# Substitutions in a minibinder against OHCU decarboxylase

The binder covers a helical surface of bacterial 2-oxo-4-hydroxy-4-carboxy-5-ureidoimidazoline (OHCU) decarboxylase, where a tryptophan, a methionine and two alanines lie among charged and polar side chains.

The target sequence is: MSEVLARWNGLPQEEAVLQILPCCGSKSWAATMASKRPLHDEAALLAASDETWRGLGKTDWLEAFESHPRIGEMPAEEVAGGQSSSWSAEEQQKASTPDEALQMALKWGNREYEQKFGRIFIVCATEKSASEILEILRRRLHNDQATELREASEEQRQIMHIRLKKWITG

The starting minibinder is: MTEEQRRFYRAVRRVFLRALEAGASDDELFEIHDRKVEEFVSLFARGLSPEERERLREEAREMLQDMALSLYKEYRRRRRRR

The predicted pose of the binder on its target:
Amino acid sequence: MSEVLARWNGLPQEEAVLQILPCCGSKSWAATMASKRPLHDEAALLAASDETWRGLGKTDWLEAFESHPRIGEMPAEEVAGGQSSSWSAEEQQKASTPDEALQMALKWGNREYEQKFGRIFIVCATEKSASEILEILRRRLHNDQATELREASEEQRQIMHIRLKKWITG
Amino acid sequence: MTEEQRRFYRAVRRVFLRALEAGASDDELFEIHDRKVEEFVSLFARGLSPEERERLREEAREMLQDMALSLYKEYRRRRRRR
Repeated sequence: MSEVLARWNGLPQEEAVLQILPCCGSKSWAATMASKRPLHDEAALLAASDETWRGLGKTDWLEAFESHPRIGEMPAEEVAGGQSSSWSAEEQQKASTPDEALQMALKWGNREYEQKFGRIFIVCATEKSASEILEILRRRLHNDQATELREASEEQRQIMHIRLKKWITG
Repeated sequence: MTEEQRRFYRAVRRVFLRALEAGASDDELFEIHDRKVEEFVSLFARGLSPEERERLREEAREMLQDMALSLYKEYRRRRRRR
């Protein structure tokens, strides 16, 4: 068992909620995860995350989505930073590009997506290039509202796996 | 695509080029793009169903974005040679 996980299992509820919240950004998710303790290993942690996430409502999903920066638009000042912002920067590392035209295309794509769907574009950016992300964004712009909500939710689920794995190793 | 639609896109291409030569920001280019998409729909979507109108809008958005991106890449390439 991870030392982080073992300590977290033993924390008061309020502290446990606060420590795991950066992995998702939904308060309901974090509270439910803390109430599922003890979680005995990584596999149990990830399974509990999936069960919890799929049991949440649209409002909770949207709360989590709003916790992310836009792809390709990480601010130089990450004033509310902490662990969530550091992970966001790491997650976008391969998506960084010196190609200003590609940067513009992503910025325009984010704006177009937000005009159509009313929220920021969510994609698990780990190990994806800016070109790959732009291609995904353009495909998803053709989705209807319900399909796109489900696809964004699945991308968030994947981001949470990456963050939980990092969290318990750290 | 009709000849009238081709003429529209050629005119928008010139608008993008003039904006780039004048030093337009990314936001200014996006505003031009957004307005030209609505102009296209206004001109070419008469009598279409709401679903057909939305499909036409999405196609225009993609085409005009690709045009602006292509022109931006070409403009940046020329600046590097200077």

All structures and outcomes here come from computation rather than measurement. The binder has 82 residues, so every residue with a higher number belongs to the target.

At the start, the binder's helix 2 brings Leu29, Phe30 and His33 against target Trp108, while helix 3 adds Gln65 and Ala68. Further along helix 3, Leu69 covers Ala105, and Tyr72 lies over Glu100, Ala101 and Met104. Each mutant is built from and compared with the current lead, initially this design, and its substitutions carry forward only if it takes over.

## Aspartate 26 to proline, arginine 61 to alanine, lysine 73 to glutamate

Predicted affinity is lower with these three substitutions. In the lead, Asp26 rests against target Met104 and makes a backbone hydrogen bond with Trp108, Arg61 meets Glu112 and Gln115, and Lys73 grazes Ala101. The mutant cannot be placed reliably. Proline removes a backbone NH and alanine removes arginine's reach, but neither can be singled out.

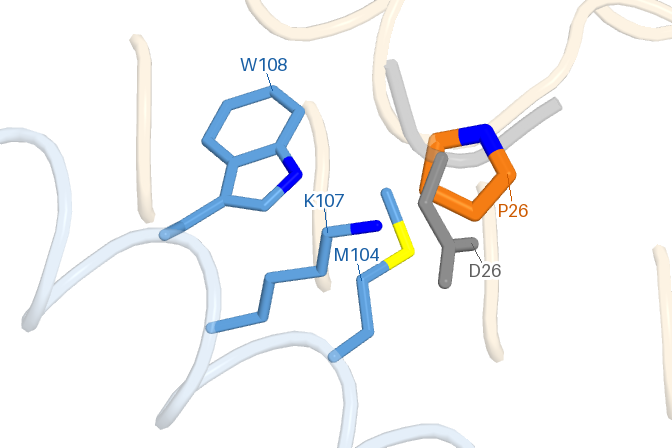
Aspartate 26 to proline beside target Met104, Lys107 and Trp108, with the old side chain gray, the new one orange and target residues blue. In every panel, a dashed line is a polar contact in that particular model; the text goes by what most predictions agree on, which may be fewer bonds.

## Glutamine 65 to lysine, leucine 69 to isoleucine

This pair is predicted to be neutral. Lys65 stays against target Trp108 and forms a salt bridge with Glu112, but glutamine's hydrogen bond to Arg138 gives way to two neighboring positive charges. Ile69 still covers Ala105. Helix 2 loses some contacts with Trp108 and Lys107, so gains and losses may cancel.

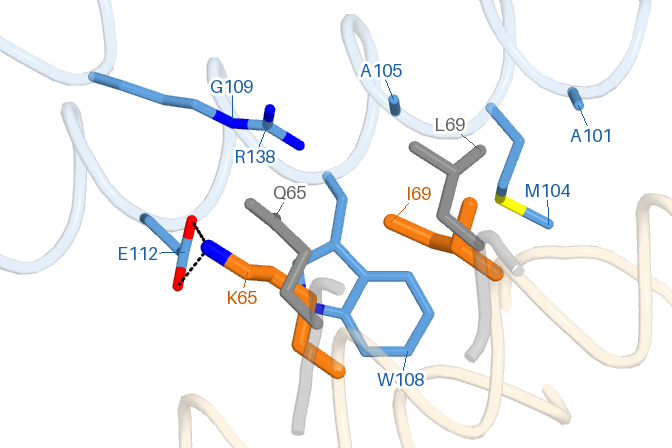
Glutamine 65 to lysine and leucine 69 to isoleucine, with target Ala105, Trp108, Glu112 and Arg138.

## Leucine 69 to glutamate

Glutamate at 69 is computed to be unfavorable. The original leucine sits on target Ala105, whose methyl group offers nothing to a carboxylate. The cost of stripping water from that charge is a likely cause, although the mutant gives no dependable model to inspect.

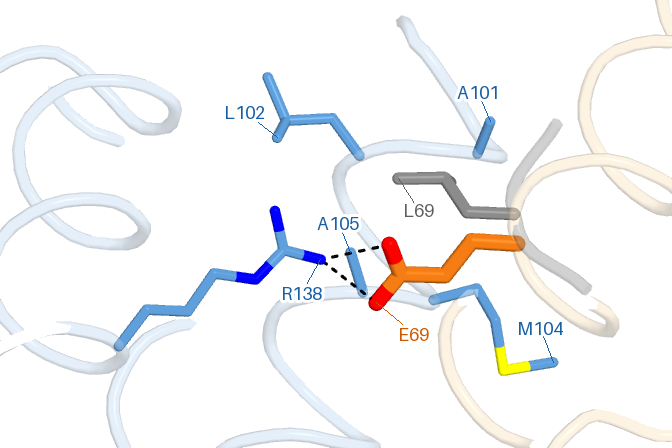
Leucine 69 to glutamate near target Ala101, Met104 and Ala105.

## Glutamate 58 to alanine, glutamate 62 to valine

Replacing both glutamates leaves predicted affinity about the same. Glu58 loses its salt bridge to target Lys116, Glu62 its hydrogen bond to His142, and neither replacement makes a lasting contact. On helix 2, Asp27 releases Lys107 and Arg111, Asp34 picks up Arg111, and Phe30 extends onto Met104 and Lys107. The lost polar links seem either cheap or compensated.

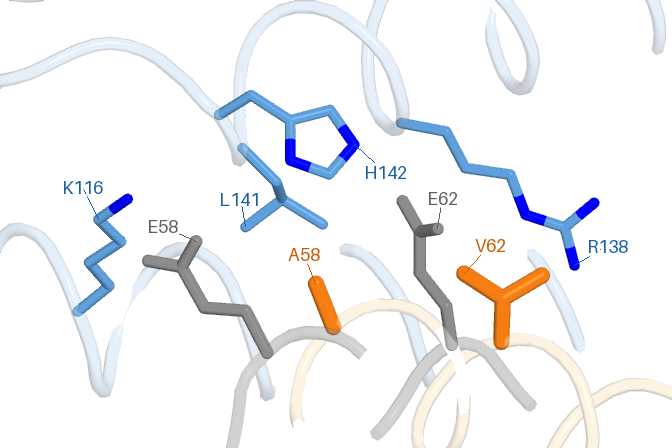
Glutamate 58 to alanine and glutamate 62 to valine, with target Lys116, Arg138, Leu141 and His142.

## Leucine 69 to isoleucine

On its own, isoleucine at 69 is neutral in silico. It keeps target Ala105 and also reaches Met104. Set beside the glutamate mutant, this suggests that nonpolar character matters more here than the position of the branch.

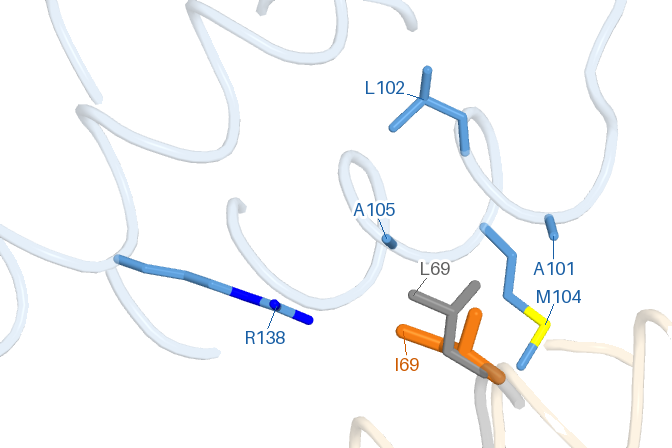
Leucine 69 to isoleucine near target Ala101, Met104 and Ala105.

## Phenylalanine 30 to glutamate

The Glu30 mutant is expected to be a weaker binder. Phe30 lies against target Trp108, Arg111 and Gln115, and without it the binder finds no well-defined position. Glutamate could in principle pair with the arginine, but that apparently cannot replace a broad nonpolar ring.

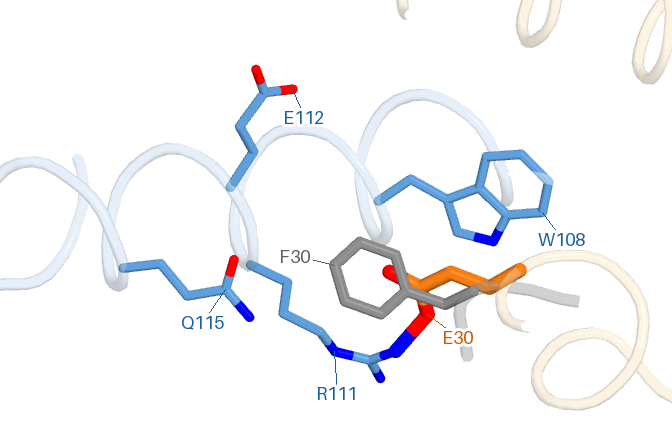
Phenylalanine 30 to glutamate, with target Trp108, Arg111, Glu112 and Gln115.

## Leucine 29 to valine, phenylalanine 30 to glutamine

This double mutant underperforms by a wide margin in silico. Both original residues touch target Trp108, and the new complex is too uncertain to read. Shortening one side chain while making its neighbor polar probably removes much of the tryptophan's cover, though their shares cannot be separated.

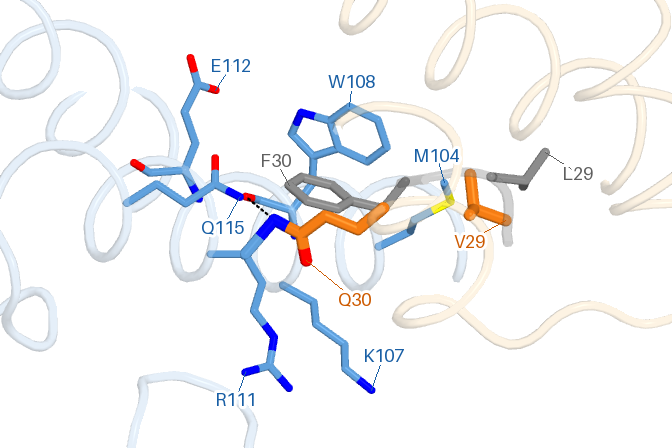
Leucine 29 to valine and phenylalanine 30 to glutamine, with target Met104, Trp108 and Arg111.

## Aspartate 27 to leucine, tyrosine 72 to phenylalanine

Together these make little difference to predicted affinity. Leu27 gives up the salt bridges to target Lys107 and Arg111 and only brushes the arginine. Phe72 loses the hydrogen bond to Glu100, but its ring still covers Glu100, Ala101 and Met104. The ring appears to matter more than the hydroxyl.

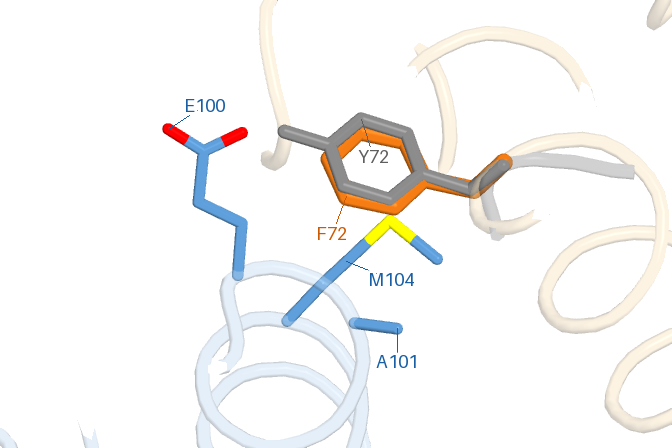
Tyrosine 72 to phenylalanine, with target Glu100, Ala101 and Met104.

## Aspartate 27 to glutamine, glutamine 65 to isoleucine, arginine 76 to histidine

Predicted affinity is much higher, and this mutant becomes the current lead with all three substitutions. Ile65 gives up the hydrogen bond to target Arg138 and lies against Trp108 and Glu112. Gln27 has no regular partner, and His76 only skims Glu100, so both positions shed salt bridges. Elsewhere, binder Phe30 spreads onto Met104 and Lys107, Asp34 pairs with Arg111, and Glu58 lets go of Lys116.

A nonpolar side chain beside the tryptophan is an attractive explanation, but Ile65 is not tested alone.

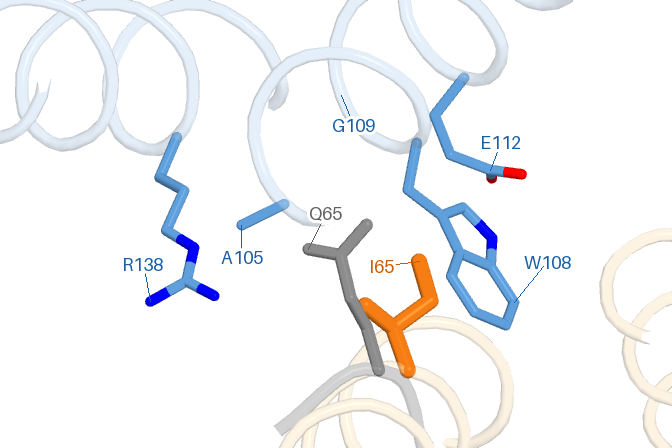
Glutamine 65 to isoleucine, with target Trp108, Glu112 and Arg138.

## Glutamate 58 to valine

Valine at 58 is predicted to be beneficial and joins the current lead. Neither the outgoing glutamate nor the valine consistently touches the target. The only new feature is binder Arg61 approaching the similarly charged target Arg111, so the contacts do not explain the gain.

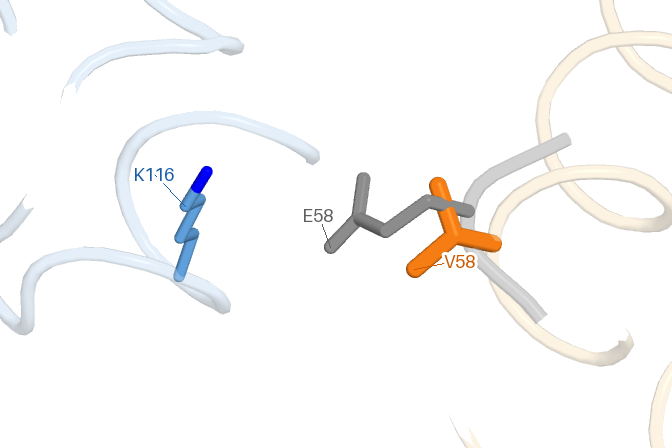
Glutamate 58 to valine, with target Lys116.

## Phenylalanine 16 to methionine, aspartate 26 to glutamate

The combination is computed to be strongly unfavorable. Met16, on helix 1, makes fuller contact with target Trp108 than Phe16 does, and Glu26 preserves aspartate's contacts with Met104 and Lys107, including a salt bridge to the lysine. Binder His33 gains Glu112 and Val58 gains Lys116, but Leu29 leaves Trp108 and Phe30 leaves Met104. Disturbed central packing may outweigh the additions, although the contacts hardly account for so large a drop.

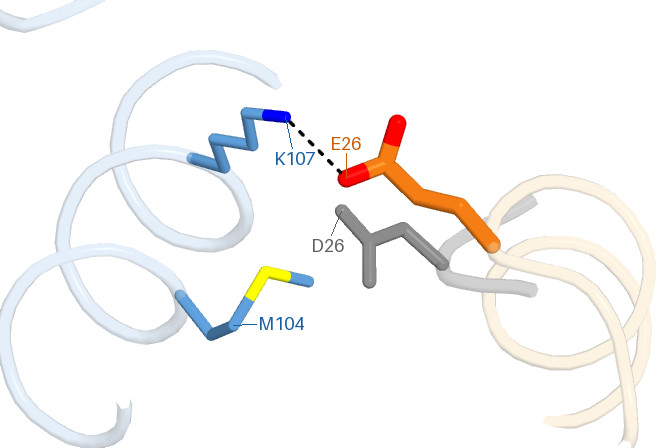
Aspartate 26 to glutamate, with target Met104 and Lys107.

## Aspartate 26 to serine, phenylalanine 30 to tyrosine, alanine 68 to leucine

This mutant is expected to be a far weaker binder, and it yields no trustworthy complex. Serine cannot reproduce Asp26's salt bridge to target Lys107. Phe30 and Ala68 both sit against Trp108, where an added hydroxyl or a larger aliphatic group might crowd the interface. Any of the three could contribute.

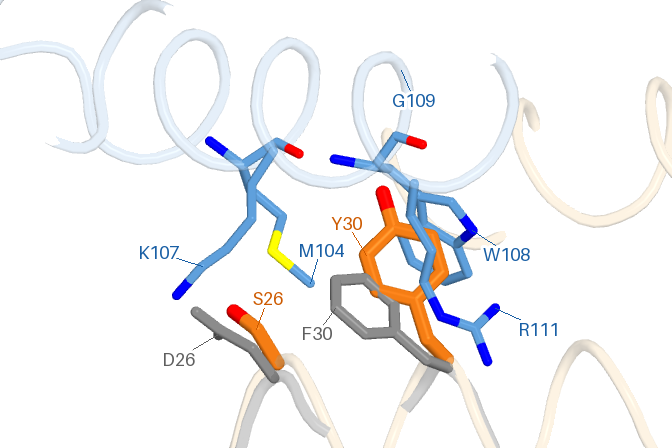
Phenylalanine 30 to tyrosine and aspartate 26 to serine, superimposed on the lead's pose, with target Met104, Lys107, Trp108 and Arg111.

## Histidine 76 to leucine

With leucine at 76, predicted affinity is essentially unchanged, and histidine stays. In the current lead, His76 hydrogen-bonds to target Glu100, whereas leucine leans on Glu100 and Ala101. This edge of the site seems to accept either kind of contact.

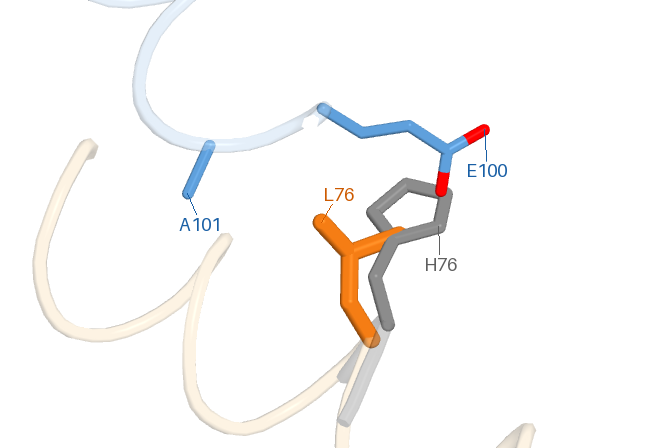
Histidine 76 to leucine, with target Glu100 and Ala101.

## Phenylalanine 30 to glutamate in the current lead

In this background, glutamate at 30 is predicted to be severely deleterious. Phe30 now spans target Met104, Lys107, Trp108 and Arg111, and replacing it again leaves the binder's placement unresolved. Despite the two positive neighbors, the site seems to need a ring that can lie along their aliphatic stems and against the indole.

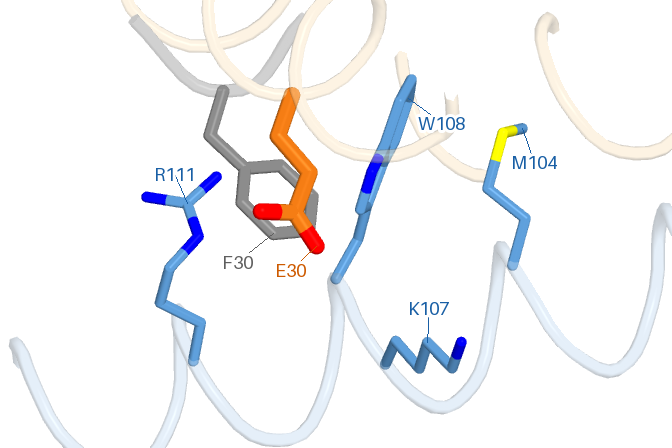
Phenylalanine 30 to glutamate, with target Met104, Lys107, Trp108 and Arg111.

## Glutamate 62 to leucine, arginine 80 to lysine

The pair underperforms in silico. Leu62 touches target His142 but cannot make glutamate's hydrogen bond, and Lys80 loses arginine's faint contact with Pro98 and Glu100. Binder Asp26 also loses its packing against Lys107, while Arg61 settles against Glu112. The missing hydrogen bond is at best a partial explanation, since the earlier mutant containing Val62 loses it at no net cost.

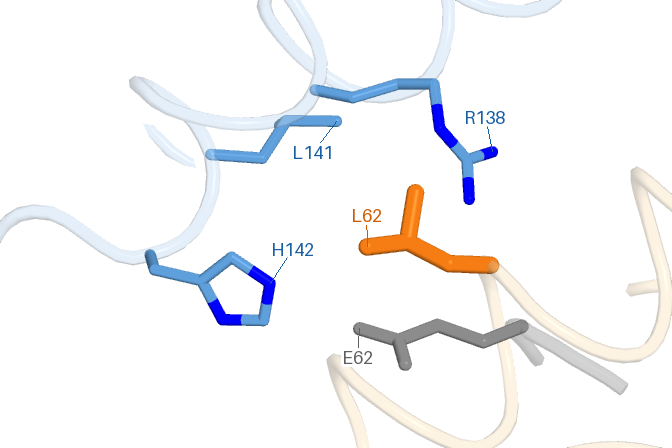
Glutamate 62 to leucine, with target Arg138, Leu141 and His142.

## Valine 58 to phenylalanine, isoleucine 65 to methionine

This mutant outperforms the current lead in silico, and both substitutions carry forward. Where valine has no stable partner, Phe58 reaches target Lys116, Leu141 and His142. The longer, flexible Met65 keeps Trp108 and Glu112 and adds Arg138. Binder His33 also gains hydrogen bonds to Trp108 and Glu112, and Asp34 no longer sits close to the like charge of Glu112. Both new side chains plausibly extend the buried surface, and the credit cannot be divided.

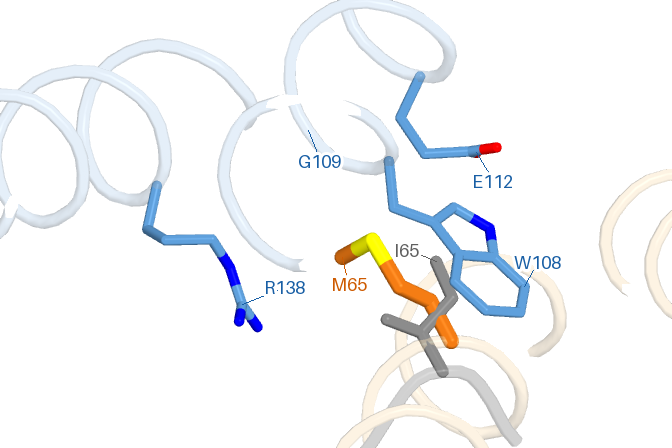
Isoleucine 65 to methionine, with target Trp108, Gly109, Glu112 and Arg138.

## Aspartate 26 to phenylalanine, methionine 65 to glutamine, tyrosine 72 to leucine

Predicted affinity is far lower with this trio, and no convincing binding mode emerges. The substitutions remove the charge paired with target Lys107, return a polar amide to the position beside Trp108, and take the ring off Ala101 and Met104. The damage may therefore be spread across the interface.

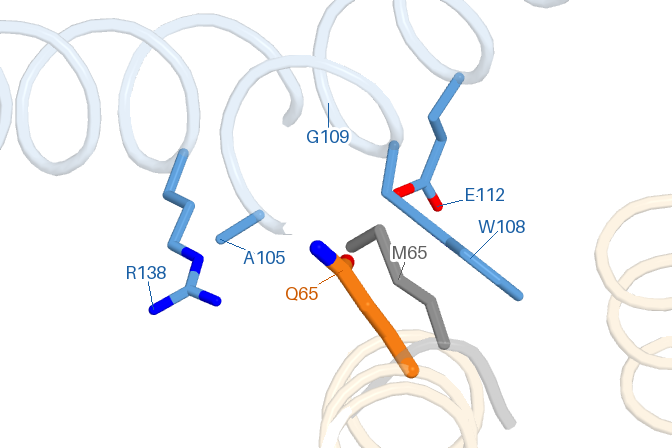
Methionine 65 to glutamine, with target Trp108, Glu112 and Arg138.

## Aspartate 66 to tyrosine

Tyrosine at 66 is computed to be neutral and is not kept. Aspartate forms a salt bridge with target Arg138, while tyrosine lies against the same arginine. Binder Glu62 and Met65 both lose their hold on Arg138, so the new packing may simply offset what it displaces.

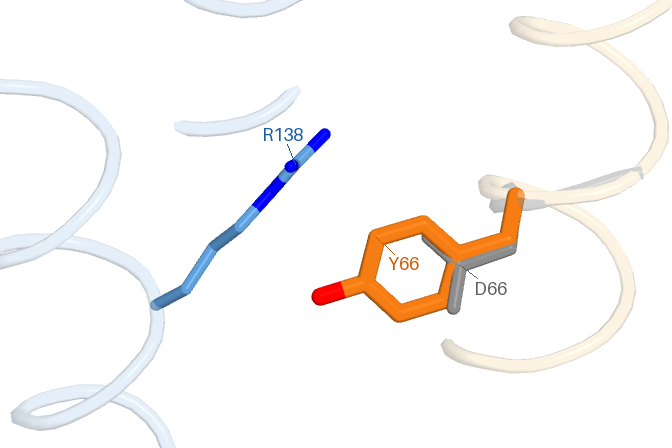
Aspartate 66 to tyrosine, with target Arg138.

## The resulting design and what the target wants

The best design overall is the mutant that introduces Phe58 and Met65, and its predicted affinity is much higher than that of the start. Its net substitutions are aspartate 27 to glutamine, glutamate 58 to phenylalanine, glutamine 65 to methionine and arginine 76 to histidine, and its interface is modelled with confidence.

Its sequence is: MTEEQRRFYRAVRRVFLRALEAGASDQELFEIHDRKVEEFVSLFARGLSPEERERLRFEAREMLMDMALSLYKEYHRRRRRR

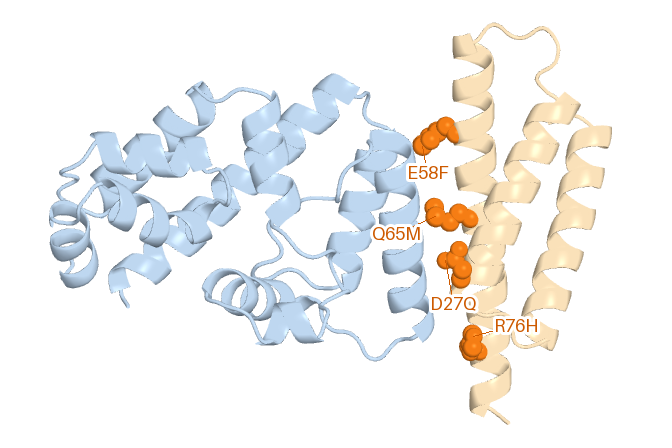
The final complex, with the target pale blue, the binder pale orange and side chains that differ from the start as orange spheres.

Above all, the predictions favor a largely nonpolar enclosure around target Trp108. The clearest requirements are at binder position 30, which suits phenylalanine, and position 69, which takes leucine or isoleucine over Met104 and Ala105. Combined substitutions give less direct support for leucine at 29, isoleucine or methionine at 65, a small residue at 68 and an aromatic ring at 72. His33 adds hydrogen bonds to Trp108 and Glu112. Position 58 does well with a hydrophobic residue, with phenylalanine long enough to reach Lys116, Leu141 and His142.

Around this center, the favored design pairs binder Asp26 with target Lys107, Asp34 with Arg111, Arg61 with Glu112, and Glu62 with Arg138 and His142. Every mutant that alters Asp26 has lower predicted affinity, though each also carries other substitutions. Positions 27, 66 and 76 appear able to do without salt bridges. The predictions argue against an acidic side chain at 30 or 69 and, more tentatively, against shortening Leu29, enlarging Ala68 or making the nonpolar residues around Trp108 more polar.